The target was the polymerase beta nucleotidyltransferase domain-containing protein of Brachyspira hampsonii.

Target sequence: MPFIQKQIILKKLEKEGANKITIFGSFVKKEKSVFNDKSDIDILVNFKETKSMFEIMRIKNELEQMLSRKVDLVPENSIKDYMIESIEENKEVLL

Starting nanobody, numbered sequentially along the chain: DVQLQASGGGSVQAGGSLRLSCVASQNISSFIVMGWYRQVPGSQRERVALIAGDSASYAGSVEGRFTISRDNAKNSIYLQMNNLKPEDSAVYYCRAFDNGFYWGQGTQVTVSS

Predicted starting complex, target first:
Amino acid sequence: MPFIQKQIILKKLEKEGANKITIFGSFVKKEKSVFNDKSDIDILVNFKETKSMFEIMRIKNELEQMLSRKVDLVPENSIKDYMIESIEENKEVLL
Amino acid sequence: DVQLQASGGGSVQAGGSLRLSCVASQNISSFIVMGWYRQVPGSQRERVALIAGDSASYAGSVEGRFTISRDNAKNSIYLQMNNLKPEDSAVYYCRAFDNGFYWGQGTQVTVSS
């Protein structure tokens, strides 16, 4: 994953009160090809204080503007069973 | 609120250089990302360069010719533009992102062959 995208995600989510941030899924593998495609970015996050669905949507939309691509922002309390394998196979811990 | 003031545009011949400056009204270390965009008439604004922390990213058409930099002490970012081409002619805007986003006024760059 290119360093500037890592910095944007880290800075934005820390400012929103995140204390754990992990990138997962296919975007982690596509570090070298990020310039040629607009692959979605999957983010696992934990916030110090629980966020409403409205707040999660706002943060997601702001990240999408900054990163110029679709973002799937998943709070840890929203992890589904089908995500666990993707997280285990391809992850990069940012915070 | 946040004001961004861009300057340094002008007219140069192809192959020449210009340096754009963008001064912010608040401490630029508080912004998540800053950058430069450009627009030709009839087109949407396009990203030219971004800077976040110590990391920079460039559009493919300018990589190797343009350099974005930051000076926190002067509350400024810069765009050093070398080996300018006629297709670089545009109005250049600086932009900053915090919990909102802000645009500066444009500065015209004209590159003649």

All structures and binding outcomes here were predicted from a modeled interface, not measured.

## Variant 1: A56T

The CDR2 mutation A56T was predicted to improve binding. Both alanine and threonine only grazed target I4, so the contacts did not explain the benefit of the added methyl and hydroxyl groups. This variant became the running best, and T56 was carried forward.

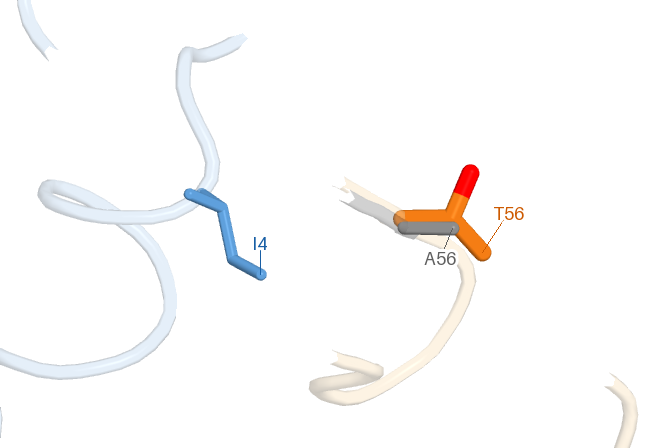
A56T is shown beside target I4, with the old side chain in gray, the new one in orange and the target in blue. Only one of the repeated predictions is pictured each time, with dashes for its possible hydrogen bonds; the text follows the consensus of the predictions, so the two can differ.

## Variant 2: L50W+D98L

With L50W in CDR2 and D98L in CDR3, computed binding went down sharply. Binder L50 had rested against target I4 and F35, while binder D98 had only brushed target K12, K15 and M66. The variant could not be placed reliably on the target and was dropped. Tryptophan may have been too large for the space leucine filled, although neither mutation was tested alone.

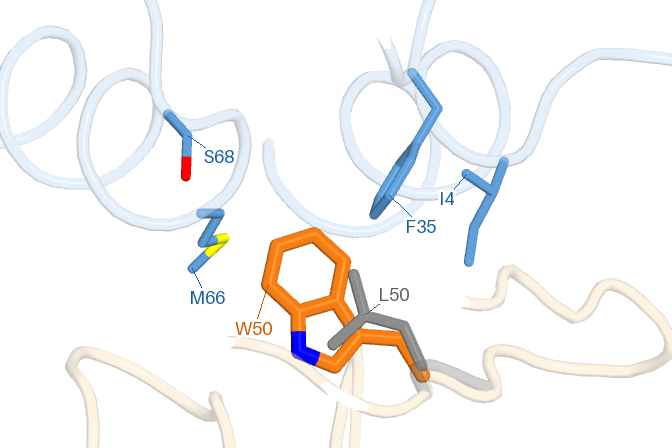
L50W is overlaid on the earlier design's pose, with target I4, F35, M66 and S68.

## Variant 3: Y58W

Y58W in CDR2 left computed binding about the same. The tyrosine had made a glancing contact with target F35, and tryptophan extended this to S33 and V34 in the same target loop. All these contacts were faint, which may be why the larger ring added nothing here. The running best kept Y58.

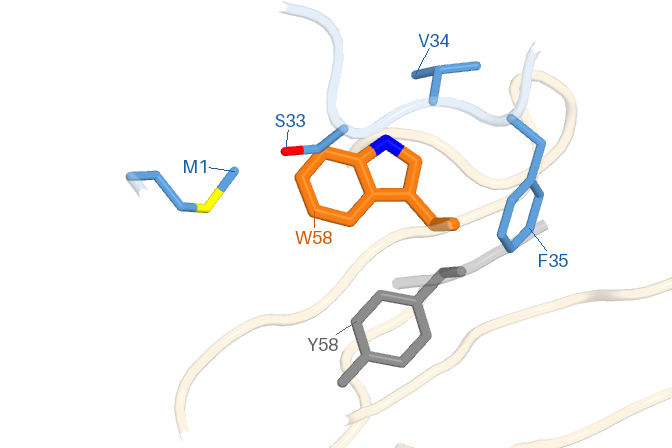
Y58W is shown with target M1, S33, V34 and F35.

## Variant 4: S57T

S57T, also in CDR2, was predicted to impair binding. Serine had sat against target I4 and F35, but the threonine variant gave no dependable model of the complex. Threonine adds only a methyl group, branching close to the backbone, so the result suggested that there was little spare room here. The mutation was discarded.

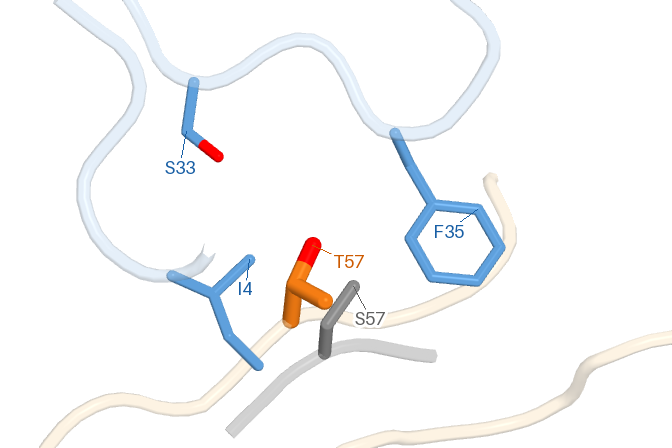
S57T is shown with target I4, S33 and F35.

## Variant 5: A52L+F97M

Pairing A52L in CDR2 with F97M in CDR3 made no clear difference to computed binding. Alanine had contacted only target I4, whereas leucine also reached Q7, I8 and K11 along that helix. Methionine preserved the phenylalanine's contact with target M66.

Elsewhere, binder R95 gained a hydrogen bond to target Q65, but binder I32 lost its contact with target I8, as did binder R47 with target F35. Gains and losses may have canceled, and neither mutation was kept.

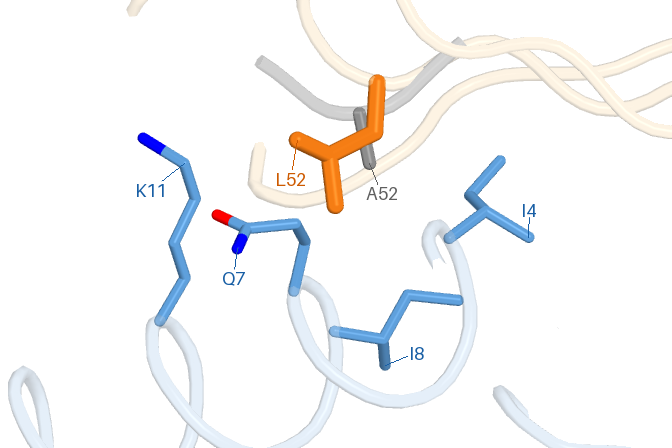
A52L is shown with target I4, Q7, I8 and K11.

## Variant 6: I32Y

Computed binding went far down with I32Y in CDR1. Isoleucine had nestled among target I8, K11, K12, K15 and M66, where the hydrocarbon stems of the lysines could extend a nonpolar surface. The tyrosine variant had no trustworthy bound position and was rejected. A long, rigid ring with a polar tip probably fitted this site poorly.

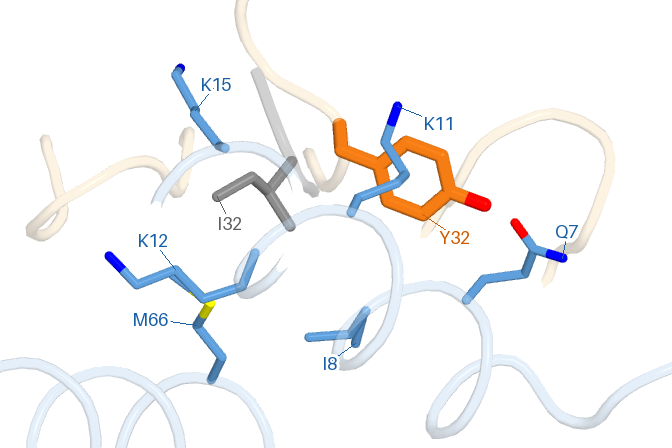
I32Y is overlaid on the earlier design's pose, with target Q7, I8, K11, K12, K15 and M66.

## Variant 7: I32Y+F97K+F101S

Combining I32Y with the CDR3 mutations F97K and F101S was predicted to impair binding severely. Binder F97 had leaned on target M66, and binder F101 on target E62, Q65 and M66. The new complex was too uncertain to interpret. Removing both rings plausibly cost nonpolar contact, but I32Y alone had already caused a large loss, so their importance could not be judged. The running best was unchanged.

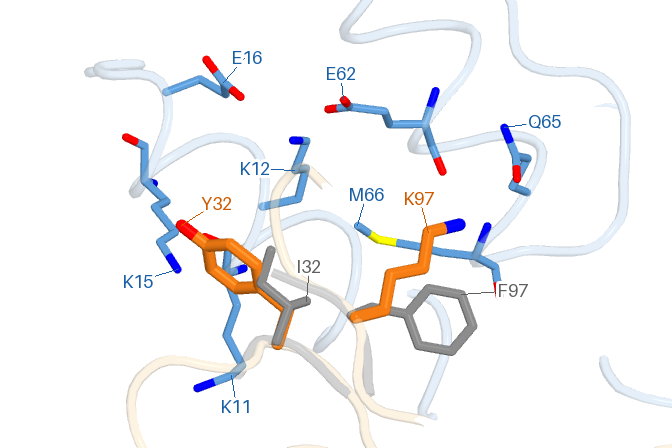
I32Y and F97K are overlaid on the earlier design's pose, with target residues including K11, K12, K15, E62 and M66.

## Variant 8: Y58F

Computed binding held steady with Y58F. Phenylalanine, like the tyrosine it replaced, only skimmed target F35, which suggested that the hydroxyl contributed little at this CDR2 position. The mutation was not carried forward.

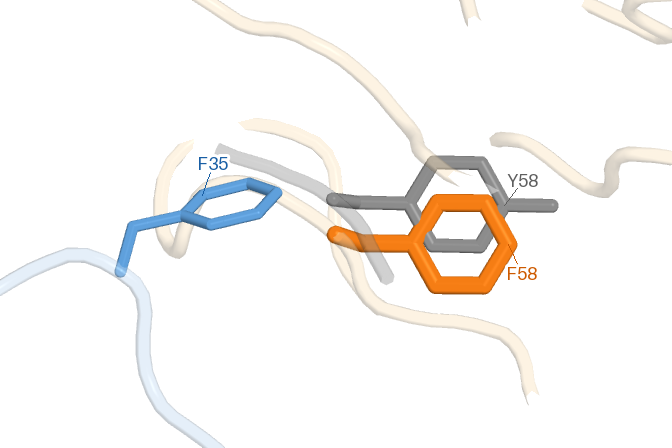
Y58F is shown beside target F35.

## Variant 9: V33Y+I51V

When V33Y in CDR1 was joined by I51V in CDR2, computed binding went down. Binder V33 had lain against target I8, while binder I51 had scarcely reached target I4. No reliable contacts could be assigned to their replacements. Crowding by tyrosine was a plausible cause, but an effect of shortening I51 could not be excluded. Both mutations were set aside.

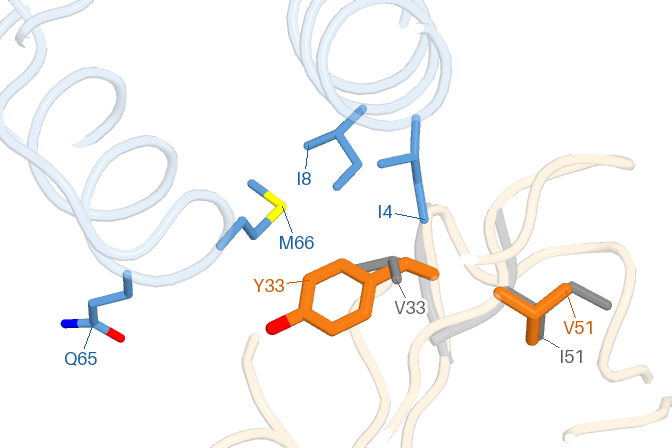
V33Y and I51V are shown with target I4, I8, Q65 and M66.

## Variant 10: S55K

The CDR2 mutation S55K was predicted to impair binding greatly. Serine had fitted against target I4, and with lysine the nanobody found no convincing placement. The long, charged side chain may have been hard to accommodate beside a nonpolar residue, on a target helix already rich in lysines. S55 was retained.

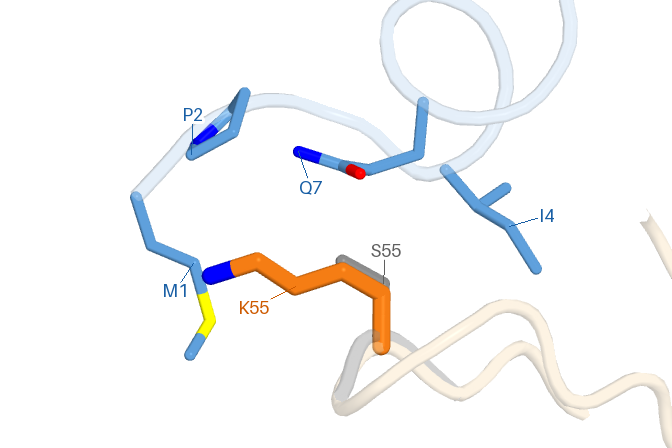
S55K is overlaid on the earlier design's pose, with target M1, P2, I4 and Q7.

## Variant 11: D98F

D98F in CDR3 had little effect on computed binding. In the running best, aspartate had made only marginal contacts with target K12, K15 and M66. Phenylalanine just reached K15, and neighboring binder F97 gained a contact with target K12. Tolerance of so different a side chain suggested that the negative charge was dispensable, but the mutation was not adopted.

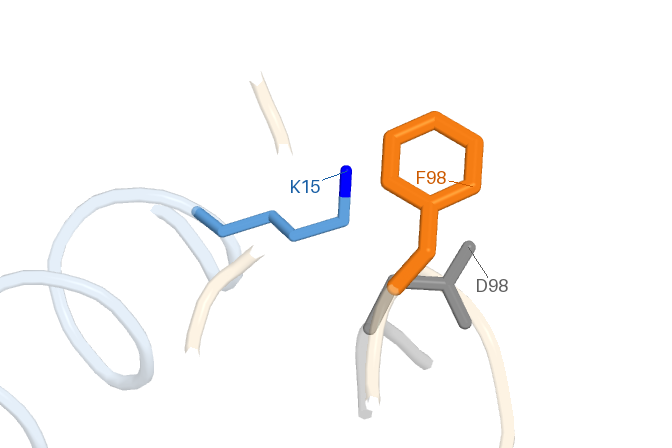
D98F is shown beside target K15.

## Variant 12: Y58N

Y58N was predicted neither to improve nor to impair binding appreciably. Asparagine gave up the tyrosine's light touch on target F35 and formed no lasting contact in its place. The tyrosine ring therefore seemed to contribute little, and the running best stayed the same.

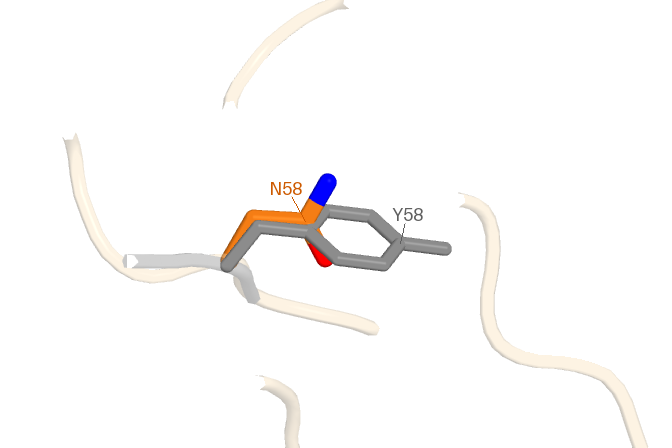
Y58N is shown with no target residue close enough to be drawn.

## Variant 13: A52S+S57A

With two CDR2 mutations, A52S+S57A, computed binding went up sharply. Binder S52 kept the alanine's contact with target I4 and added one with Q7, while binder A57 lay against target I4 and F35 as serine had. Two hydrogen bonds to the target backbone appeared, from binder R47 to F35 and from binder S55 to P2. Meanwhile, R47 lost its hydrogen bond to target S68, and binder I32 lost contact with target K15.

Serine plausibly suited the polar Q7, and alanine its two nonpolar neighbors, consistent with the earlier loss from the larger, polar T57. Neither mutation could be credited separately, and both entered the running best.

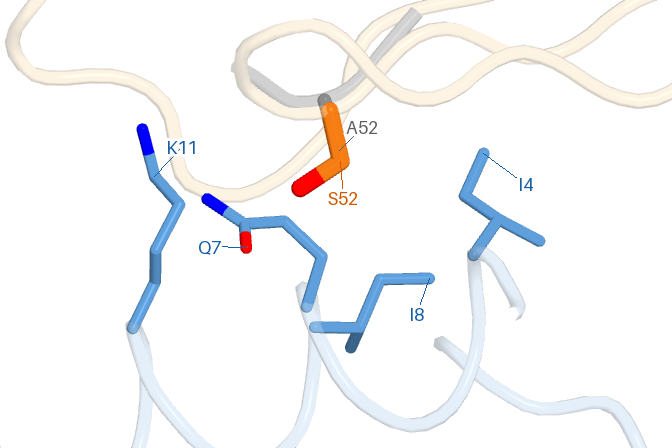
A52S is shown with target I4, Q7, I8 and K11.

## Variant 14: L50Y+S52L+T56M

L50Y+S52L+T56M, all in CDR2, sent computed binding steeply down. Binder L50 had contacted target F35, S52 had met target I4 and Q7, and T56 had grazed I4. With all three enlarged, no credible bound arrangement emerged, and the variant was dropped.

Leucine at position 52 had been tolerated in variant 5, whereas both variants with an aromatic residue at position 50 fared badly. This cast suspicion on L50Y without isolating it.

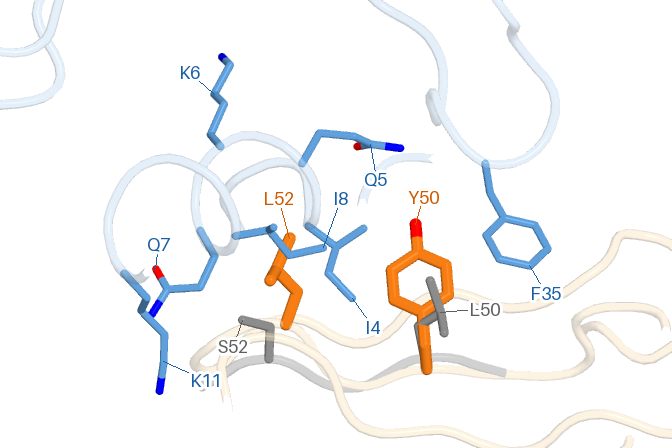
S52L and L50Y are overlaid on the earlier design's pose, with target residues including I4, Q7, I8, K11 and F35.

## Variant 15: Y58W

Y58W, now made alongside the inherited S52 and A57, was predicted to improve binding. Where tyrosine had only brushed target F35, tryptophan settled against target S33 and V34, and its backbone formed hydrogen bonds with the backbones of S33 and F35. In the binder framework, R47 exchanged its hydrogen bond to F35 for a salt bridge with target D37.

The same mutation had been neutral in variant 3. The intervening A52S+S57A may have let this stretch of CDR2 approach the target loop more closely, illustrating how the value of a mutation can depend on its neighbors. W58 was carried forward.

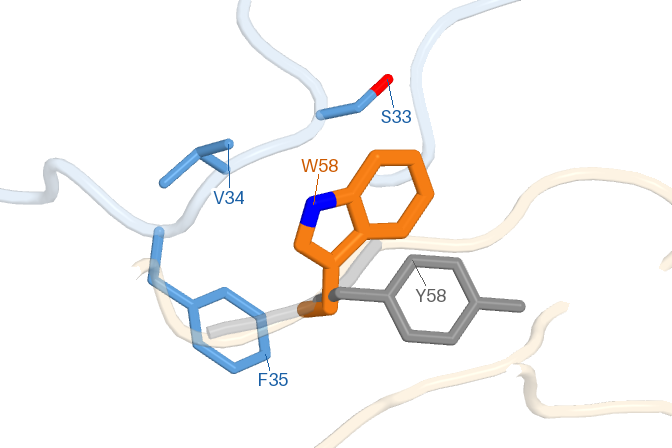
Y58W is shown with target S33, V34 and F35.

## Variant 16: S29D+G53D+D98L

Computed binding went up with S29D+G53D+D98L, one mutation in each CDR. Binder G53 had hardly engaged target Q7 and K11, but aspartate lay against both, forming a hydrogen bond to Q7 and a salt bridge with K11. Binder D29 and L98 used their backbones to make hydrogen bonds to target K11 and K15, respectively, where the old residues had made only faint contact.

The mutations added negative charge near K11 and removed it from a position where it had seemed dispensable. D53 offered the clearest chemical explanation, though its share of the gain was not isolated. All three joined the running best.

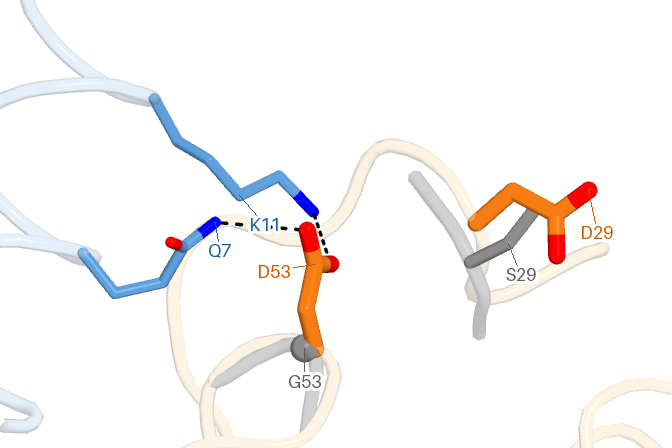
G53D and S29D are shown with target Q7 and K11.

## Variant 17: I32L+D54I+A57Q

I32L in CDR1, together with D54I and A57Q in CDR2, was predicted to impair binding heavily. Binder I32 had contacted target I8, K11, K12 and M66, D54 had rested on target M1, and A57 had fitted against target I4, S33 and F35. The variant's position on the target was unresolved. Glutamine may have overfilled the space at position 57, as threonine seemed to, but either of the other mutations could also have contributed. None was kept.

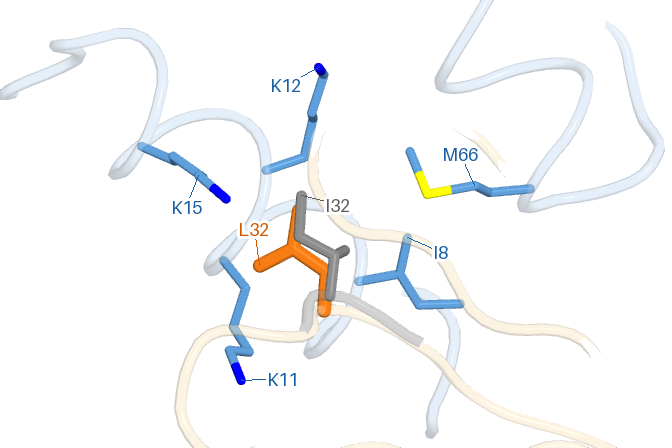
I32L is overlaid on the earlier design's pose, with target I8, K11, K12, K15 and M66.

## The final design

The best design overall was variant 16, which carried S29D+A52S+G53D+A56T+S57A+Y58W+D98L. Its computed binding was far above that of the starting nanobody, and its interface was modeled with confidence.

Final sequence: DVQLQASGGGSVQAGGSLRLSCVASQNIDSFIVMGWYRQVPGSQRERVALISDDSTAWAGSVEGRFTISRDNAKNSIYLQMNNLKPEDSAVYYCRAFLNGFYWGQGTQVTVSS

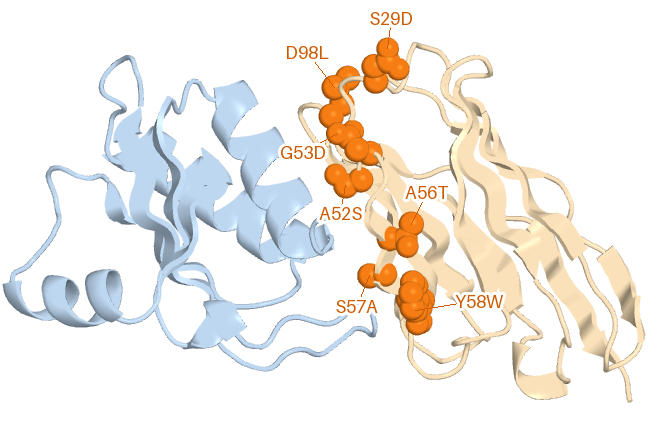
The final complex is shown with the target in pale blue, the binder in pale orange and the side chains that differ from the start as orange spheres.

## What the predictions favored

Against the target's helices, the predictions favored compact nonpolar side chains at binder positions 32 and 33, where isoleucine and valine met target I8 and M66. Binder F97 and F101 also covered M66, although the need for their rings was not established. Acidic residues at binder positions 29 and 53, near target K11, were favored as part of a combination, while position 98 did not appear to need a charge.

Around target I4, the predictions favored small CDR2 residues, with serine at positions 52 and 55 and alanine at 57, along with threonine at 56. With these in place, tryptophan at 58 engaged the target loop from S33 to F35, and binder L50 and R47 added contacts with F35.

The changes to avoid mostly added bulk where contact was already close. I32Y, S55K and S57T each lowered computed binding alone, while aromatic residues at 33 or 50 and glutamine at 57 were suspect only from combinations. Overall, the predictions favored keeping the closely fitted positions compact and extending contact at their edges, toward target Q7, K11 and the F35 loop.